The target was a TetR family transcriptional regulator from Gammaproteobacteria, with this sequence: MRSAEFDRQHVLRAAMAAFIAKGYSKTSMQDLKKATGLHPGSIYCAFENKRGLLLAALEQYRSDRQAEFMALFEDSTSSLEALRRYLDNVVDECEREEIKDCLLQKALSELADQDDEVESVIAQMLKQWQEGIAAQIHQAQQDNELPSNRDHQQLAQFLVMGIYGIRTFSHTKPAEGALRNLAEQLFEHIRS

The starting minibinder had this sequence: QSLSFEEKMIIFVLELQDYPKAMQKAKDKIDDDDDDDDDDKENYEIKDKEYREKIQSFYNYYFN

Co-folded model of the target and the binder:
């Protein structure tokens, strides 16, 4: 079958935004046509179905987040300060843009117990994210920015849970400063 | 004995995780029920306010 002529990354990012905004189940093929500019036939040709588009969008999301993560930490002389900035970026996203859910966590929550393969793919992507955070906490410990007696894997797991909490809390229209205050307490916990 | 920060965060996240599901369920009822659209929209707004007030109270008690 002839390949679709489109900017793959642009299309996947548009689909990603639609899935974050409406959820996977509620996003129709018409919604995806509006978001991506692709007719459904082109979507089927490139991605097989809505599920295949979701999997491709998830990988694009993972790749985009990894690139942002790597750029932030590679540009810093302090892993701890970069981690602080990472949390600040999460809060900034939640305060400045209308839709700030993590696609991985949202899709996992929606599709748990419904699609074992998609669930497994998302779980592996979340594990990779958590391991990336753990590596940076460990680097901060090795650099004497954090005490070395705490388990960096457990701290990373807790931080991932905290970020989910921040993003979910942001939907409840919290008082001004509440998201940043929560993020500051989360960071101080990691640092203590 | 007072709760640790980790315990506070766990409790808060557990309470938070019900919010998106409850709001999606209320939204689905608006979309599926042709006869009660105005009543369903009002109920959605009431449920949303109830959840937001509950969550803000948890936040204030544990973190503010």
């Amino acid at each position: 079958m002839r390949s679709a002529e489109f900017d793959r990354q642009h299309v996947l990012r548009a689909a990603m935004a639609a899935f974050i905004a409406k959820g996977y189940s509620k996003t129709s093929m018409q919604d995806l046509k509006k978001a991506t500019g692709l007719h459904p036939g082109s979507i089927y040709c490139a991605f097989e179905n809505k599920r295949g588009l979701l999997l491709a969008a998830l990988e694009q999301y993972r790749s985009d987040r990894q690139a942002e993560f790597m750029a932030l930490f590679e540009d810093s002389t302090s892993s701890l300060e970069a981690l602080r900035r990472y949390l600040d970026n999460v809060v900034d996203e939640c305060e400045r843009e209308e839709i700030k859910d993590c696609l991985l966590q949202k899709a996992l929550s929606e599709l748990a117990d419904q699609d074992d393969e998609v669930e497994s793919v998302i779980a592996q992507m979340l594990k990779q994210w958590q391991e990336g955070i753990a590596a940076q906490i460990h680097q901060a410990q090795q650099d004497n920015e954090l005490p070395s007696n705490r388990d960096h894997q457990q701290l990373a797991q807790f931080l991932v849970m905290g970020i989910y909490g921040i993003r979910t809390f942001s939907h409840t229209k919290p008082a001004e400063g509440a998201l940043r205050n929560l993020a500051e307490q989360l960071f101080e916990h990691i640092r203590s | 004995q007072s709760l640790s920060f980790e315990e506070k965060m766990i409790i808060f996240v557990l309470e938070l995780q019900d919010y998106p599901k409850a709001m999606q369920k209320a939204k689905d009822k608006i979309d599926d029920d042709d006869d009660d659209d105005d009543d369903d929209k009002e109920n959605y707004e009431i449920k949303d306010k109830e959840y937001r007030e509950k969550i803000q109270s948890f936040y204030n008690y544990y973190f503010n």

Every structure and every effect on binding here came from computation, so take them as plausible estimates and not as measurements.

We began with R52K/Q56N, in the binder's second helix. Arg52 lay against the target's Thr172 and Lys173, close to the lysine's like charge, while Gln56 only grazed target Phe169, Pro174 and Ala175. Predicted binding was essentially unchanged, and the starting design remained the current lead. Lys52 kept the threonine contact and left the lysine, so any relief from repulsion may have been offset by lost packing. Asn56 made only glancing contacts.

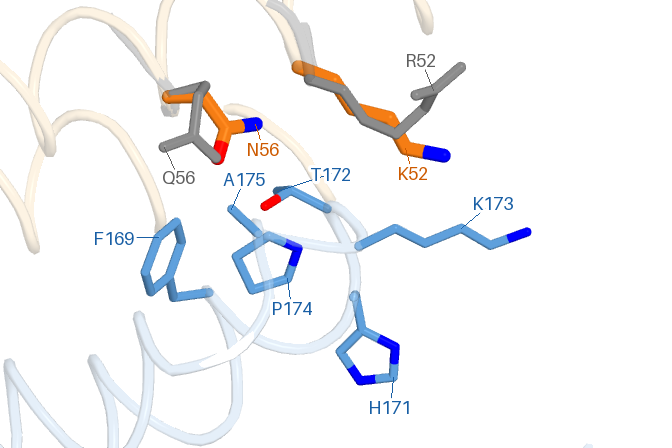
R52K/Q56N near target Phe169, Thr172 and Lys173, with old side chains in gray, new ones in orange and target residues in blue. These views use one predicted model apiece and draw its polar contacts as dashes; only those that persist from model to model count as bonds in the text.

Round two moved to the first helix with E6S/Y19K. Glu6 rested on target Phe158 and hydrogen-bonded to His189, while Tyr19 covered target His171 and Thr172, bonding to the former's backbone. Predicted affinity held steady, and neither replacement was kept. Ser6 preserved the hydrogen bond, but Lys19 found no lasting partner, and the salt bridge from binder Asp28 to target Lys26 disappeared. Those lost contacts seemed dispensable here.

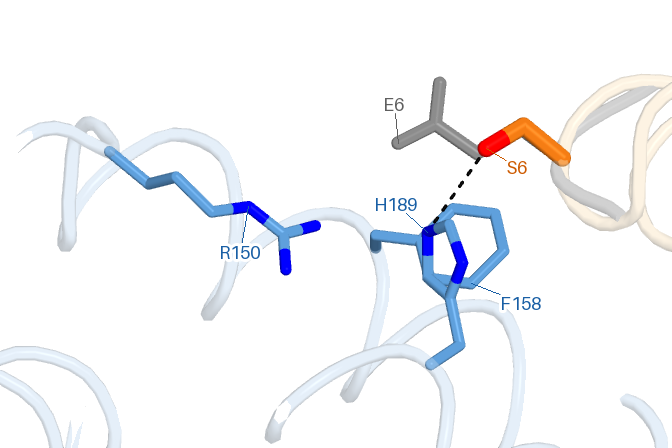
E6S beside target Phe158 and His189.

Next came E6D/F12L, pairing that same glutamate with binder Phe12, which sat against target Phe169 and Leu182. This was predicted to destabilize the complex severely. Asp6 made the same contacts as the tolerated serine, whereas Leu12 no longer reached target Phe169. That pointed to the loss of aromatic packing as the likelier cause.

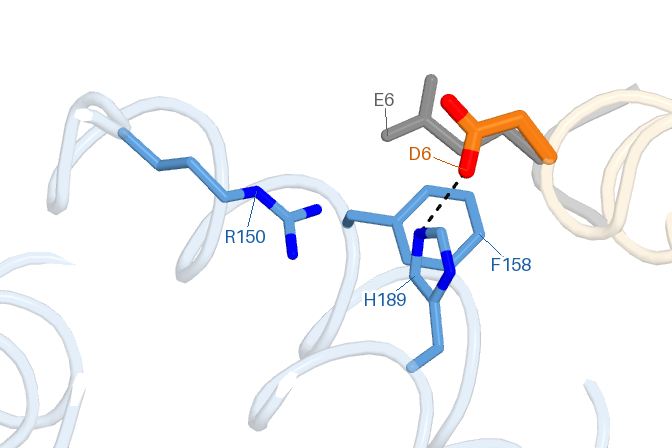
E6D with target Phe158 and His189.

Round four tried F12Y/Q56K, adding a hydroxyl to the ring that met target Phe169 and Leu182, and a charge where Gln56 skimmed target Pro174 and its neighbours. Predicted binding was far weaker. The binder could not be placed reliably, leaving no contacts to interpret. A hydroxyl is costly to bury, and a lysine might repel target Lys173, but both explanations remained guesses.

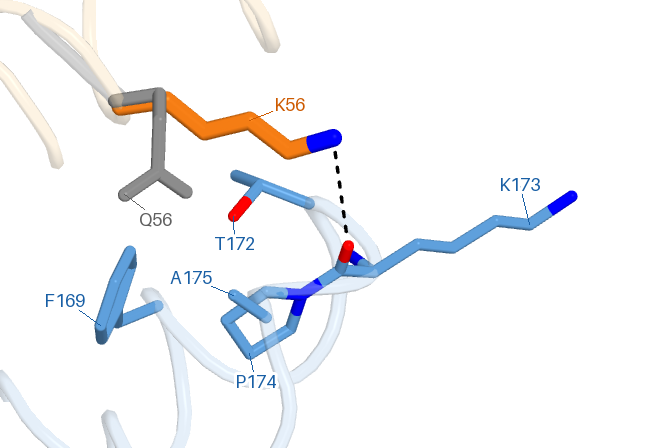
Q56K with target Phe169 and the stretch from Thr172 to Ala175.

With F5R/E6D we turned to binder Phe5, nestled among target Phe158, Gln185, Leu186 and His189, and again shortened the glutamate beside it. The modelled interface deteriorated. Arg5 hydrogen-bonded to target Gln185 and reached Glu188, but abandoned Phe158 and Leu186, while binder Asp6 kept the glutamate's contacts. Polar interactions apparently made a poor substitute for covering that hydrophobic patch.

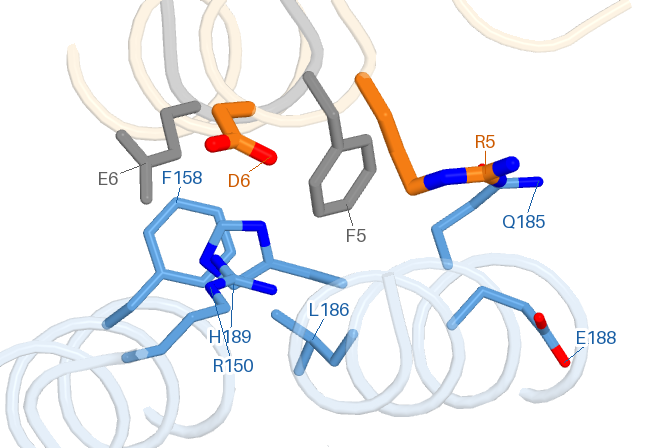
F5R/E6D among target Phe158, Gln185, Leu186, Glu188 and His189.

Round six, F5Y/M9G, changed the same phenylalanine along with binder Met9, which stretched across target Phe158, Met161, Gly162 and Leu182. Predicted affinity decreased sharply, and no trustworthy arrangement of the complex emerged. Glycine removes the whole side chain and tends to loosen a helix, making it a natural suspect, though the tyrosine could have contributed.

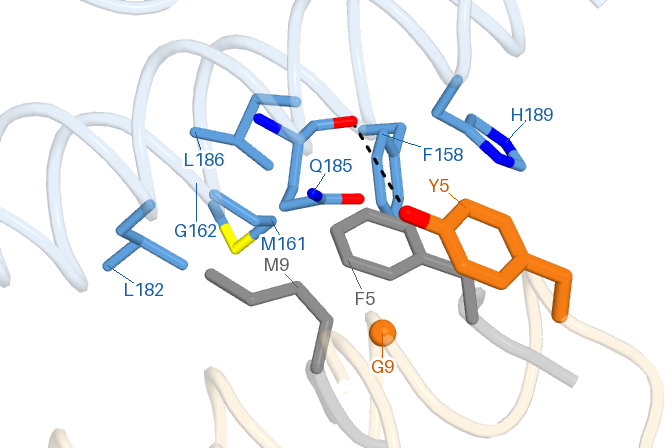
F5Y/M9G with target Phe158, Met161, Gly162, Leu182 and Leu186.

Round seven combined E6K/I55L. Glu6 had its contacts with target Phe158 and His189, and Ile55, in the binder's second helix, leaned on target Phe169 and Thr172. The pair was predicted to boost binding, and this design became the current lead. Lys6 touched only target Phe158, and Leu55 only Thr172. However, binder Gln56 now settled against target Phe169 and bonded to the Thr172 backbone, while binder Tyr59 reached target Leu182. The gain may have come from a better-seated second helix.

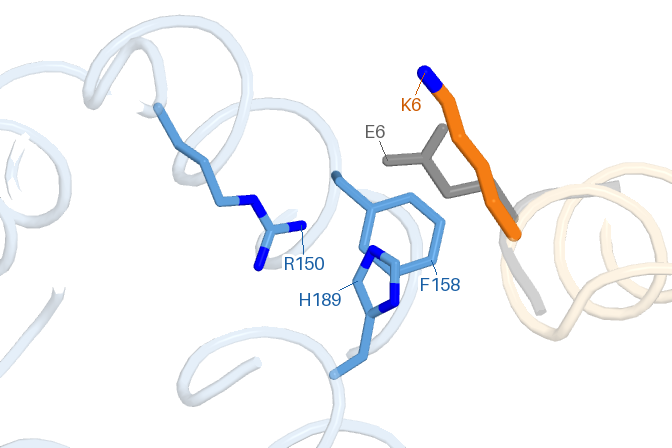
E6K beside target Phe158 and His189.

On that new background came Q17R/F63Y. Gln17 brushed target Tyr164, while Phe63, near the binder's C-terminus, lay on target Leu182 and bonded through its backbone to Asn181 and Gln185. Predicted binding was much weaker. Arg17 remained peripheral, Tyr63 kept the old interactions, and binder Met9 slipped off target Gly162. These modest shifts did not explain so large a loss.

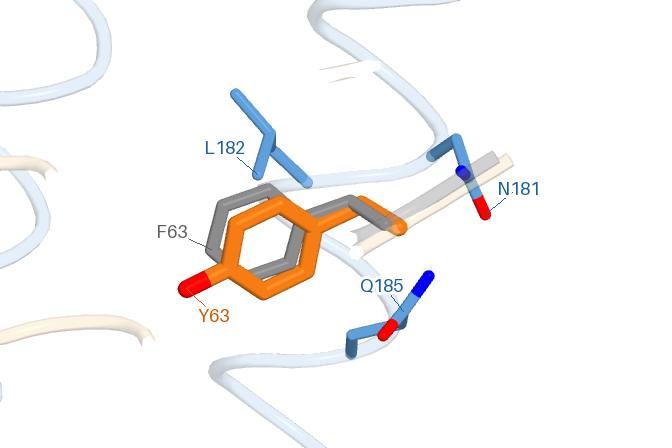
F63Y next to target Asn181, Leu182 and Gln185.

Round nine was K6E/D39E. Lys6 touched target Phe158, and Asp39 had no regular partner on the target. Predicted affinity hardly moved, so the current lead stayed. Glu6 recovered its hydrogen bond to target His189, and Glu39 remained out of contact. This suggested that the charge at position 6 mattered little, and that the earlier gain probably owed more to I55L.

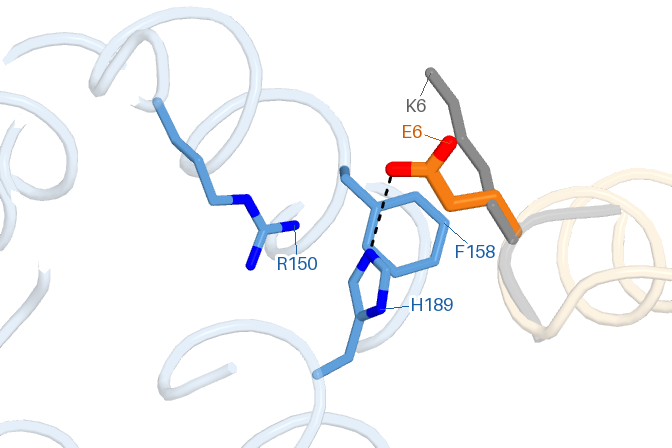
K6E with target Phe158 and His189.

Then came Q17M/Y59E. Gln17 scarcely met target Tyr164, while Tyr59 lay across target Phe169, Ala178 and Leu182 and hydrogen-bonded to Asn181. The modelled interface deteriorated badly. Met17 gained packing against target Tyr164, but Glu59 retained only Phe169. Putting a carboxylate where a ring had covered nonpolar surface probably cost far more than the methionine could repay.

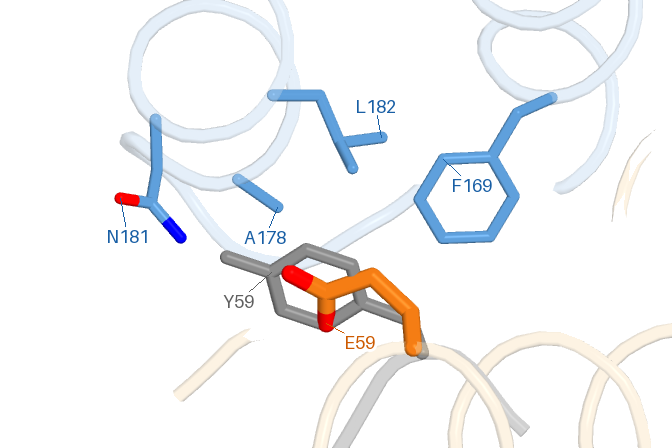
Y59E facing target Phe169, Ala178, Asn181 and Leu182.

Round eleven tested L16M/Q24I in the first helix. Leu16 sat over target Gly165, Thr168 and Phe169, and Gln24 made no persistent contact. These replacements were predicted to diminish binding greatly. Met16 touched the same residues and Ile24 stayed free, although binder Tyr19 lost target Thr172. The contacts offered no clear explanation, but leucine's branched shape may have fitted better than a flexible methionine.

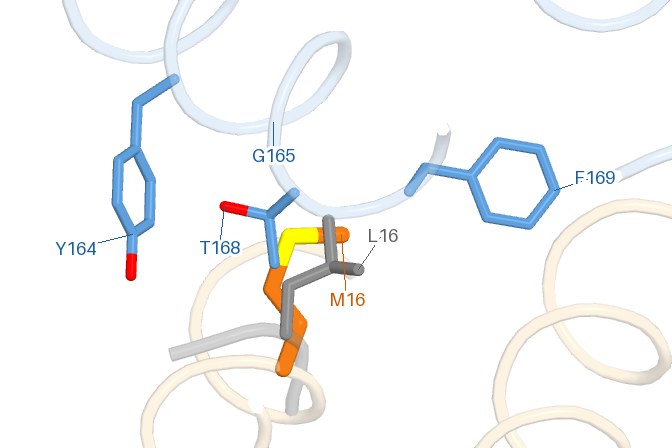
L16M over target Gly165, Thr168 and Phe169.

In I10V/L16W, binder Ile10, which touched target Met161, became smaller, and the leucine over target Gly165 became larger. Predicted affinity decreased steeply. Val10 kept its partner, while Trp16 picked up target Tyr164 and lost Phe169. A glycine leaves a shallow hollow on a helix, and the indole was perhaps too bulky for this one.

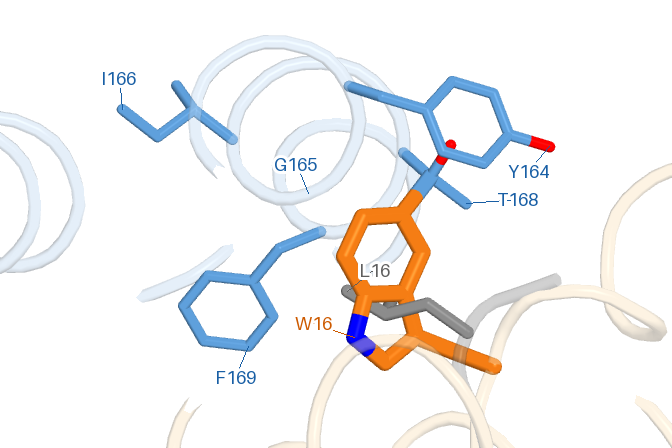
L16W among target Tyr164, Gly165, Thr168 and Phe169.

Round thirteen, I10V/D31W, repeated the trimming beside target Met161 and replaced an aspartate that just skirted target Lys26. Predicted binding was weaker. Val10 again held its contact, and Trp31 found none. Farther away, binder Leu55 and Gln56 both let go of target Thr172, suggesting that the binder had shifted, though either replacement could have been responsible.

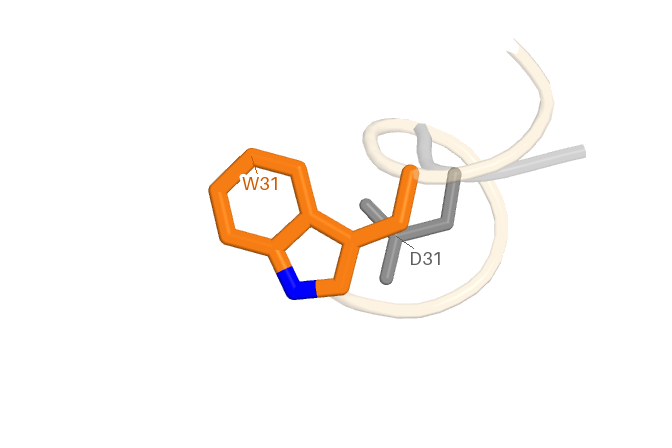
D31W, with the old binder laid onto the new pose and no target residue near enough to draw.

Next was F5W/K6Q, where Phe5 occupied the patch around target Phe158 and Leu186, and Lys6 shared Phe158. The modelled interface came out about even, and the current lead was retained. Trp5 preserved the phenylalanine's contacts and hydrogen-bonded to target Gln185, Gln6 added target His189, and binder Met9 lost target Met161. Unlike arginine, tryptophan still covered the hydrophobic patch, which probably explained why it was tolerated.

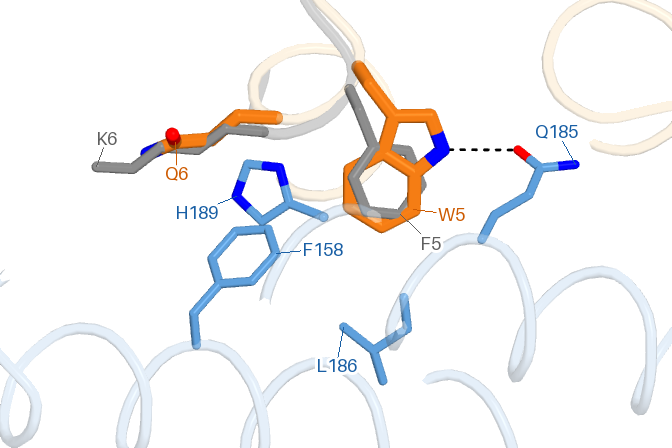
F5W/K6Q against target Phe158, Gln185, Leu186 and His189.

Round fifteen, F5L/Y59L, exchanged a ring in each helix for leucine, one on the target's Phe158 patch and the other spanning its Phe169, Ala178 and Leu182. This was predicted to destabilize the complex drastically, and the binder's position became uncertain. Hydrophobic character alone seemed insufficient at one or both sites, perhaps because leucine lacks a ring's reach and flat face.

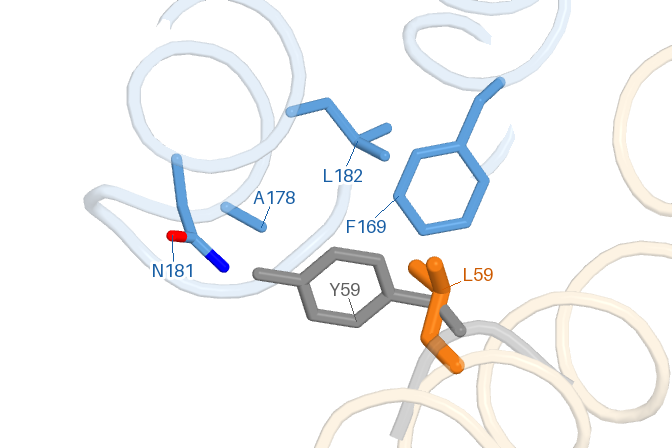
Y59L, with the variant laid onto the earlier design's pose, beside target Phe169, Ala178, Asn181 and Leu182.

Round sixteen brought P20A/Q56N. Pro20, within the first helix, touched target Thr168, and Gln56 rested on target Phe169 while bonding to the Thr172 backbone. Predicted affinity increased, and both replacements joined the current lead. Asn56 kept those interactions and added a hydrogen bond to the threonine's side chain. Ala20 only grazed the target, but binder Gln24 now bonded to the backbone of target Lys22. Removing proline may have relaxed the helix, and asparagine, which brought no gain in round one, may have fitted better beside binder Leu55. Their contributions could not be separated.

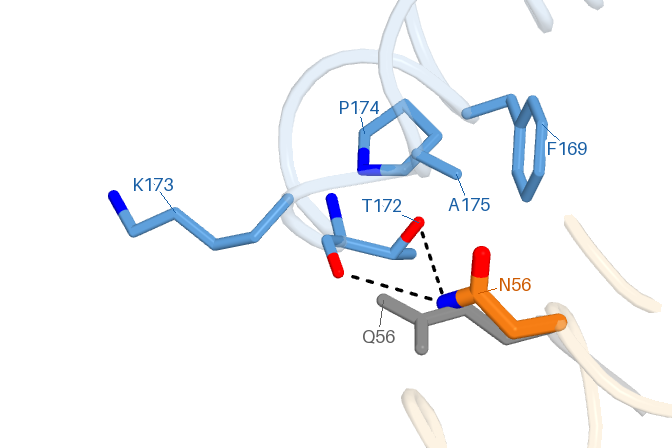
Q56N alongside target Phe169, Thr172 and Pro174.

From there we tried L16V/L55M, changing the leucine over target Gly165 and the one against target Thr172. The pair was predicted to diminish binding. Val16 fell short of the glycine, and although Met55 gained target Phe169, binder Asn56 lost its new hydrogen bond. Either an underfilled hollow or a disturbed second helix could have accounted for the decline.

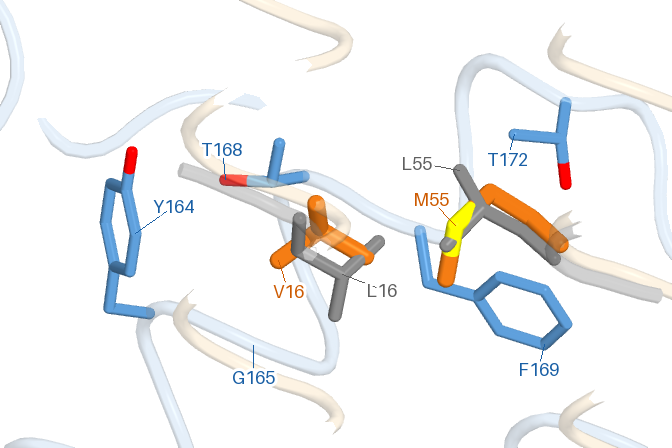
L16V/L55M with target Gly165, Thr168, Phe169 and Thr172.

Round eighteen was L16F/D28E. Leu16 lay on target Gly165, Thr168 and Phe169, and Asp28 rested against target Lys26, bonding to it through the binder backbone. Predicted binding was far weaker. Phe16 traded target Gly165 for Thr172, Glu28 hardly reached the lysine, and binder Gln24 and Lys27 lost their bonds to the target backbone at Lys22 and Ala21. An ill-fitting ring may have displaced the helix, though the longer glutamate could also have unsettled it.

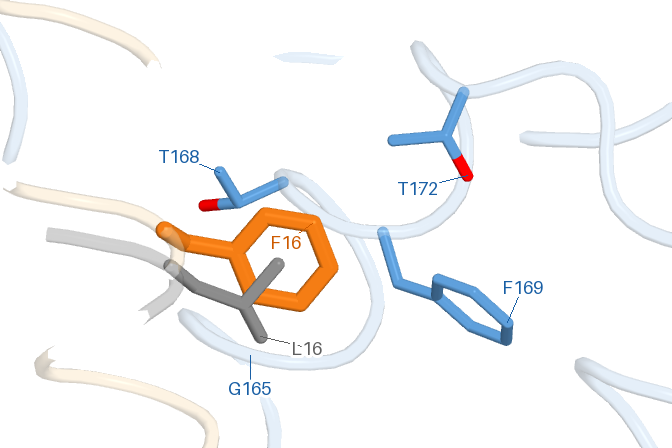
L16F near target Gly165, Thr168, Phe169 and Thr172.

The best design overall was therefore the one from round sixteen, carrying E6K/P20A/I55L/Q56N. Its interface was modelled with confidence, and its predicted binding was far stronger than that of the starting design.

This was its sequence: QSLSFKEKMIIFVLELQDYAKAMQKAKDKIDDDDDDDDDDKENYEIKDKEYREKLNSFYNYYFN

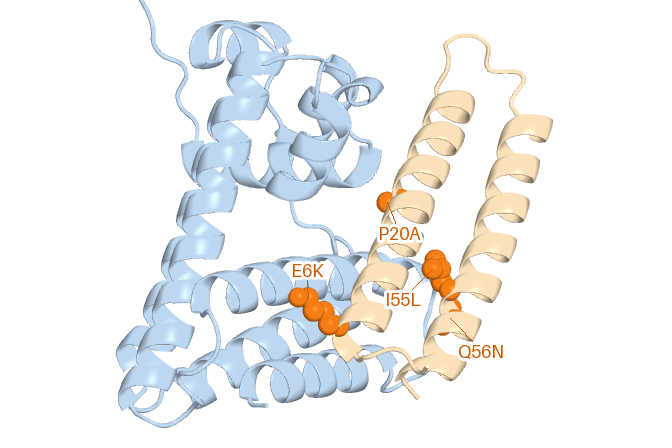
The whole final complex, with the target in pale blue, the binder in pale orange and the side chains changed by E6K/P20A/I55L/Q56N as orange spheres.

So what did this target want? The predictions favored a hydrophobic stripe of binder Phe5, Met9, Ile10, Phe12, Val13 and Leu16, laid along the target helix from Phe158 to Phe169. Position 5 accepted phenylalanine or tryptophan, while positions 9 and 12 did best with methionine and phenylalanine. Position 16 appeared to need leucine's particular shape, since every variant there fared worse, although each carried a second replacement.

On the binder's second helix, the predictions favored Tyr59 and Phe63 against target Leu182, and Leu55 with a short, hydrogen-bonding Asn56 at target Thr172. Alanine at binder position 20 accompanied that arrangement, and position 6 tolerated polar side chains of either charge. The changes to avoid, as far as paired replacements could show, were charges on the hydrophobic patches, hydroxyls added to the interface phenylalanines, and small side chains in place of the large nonpolar anchors.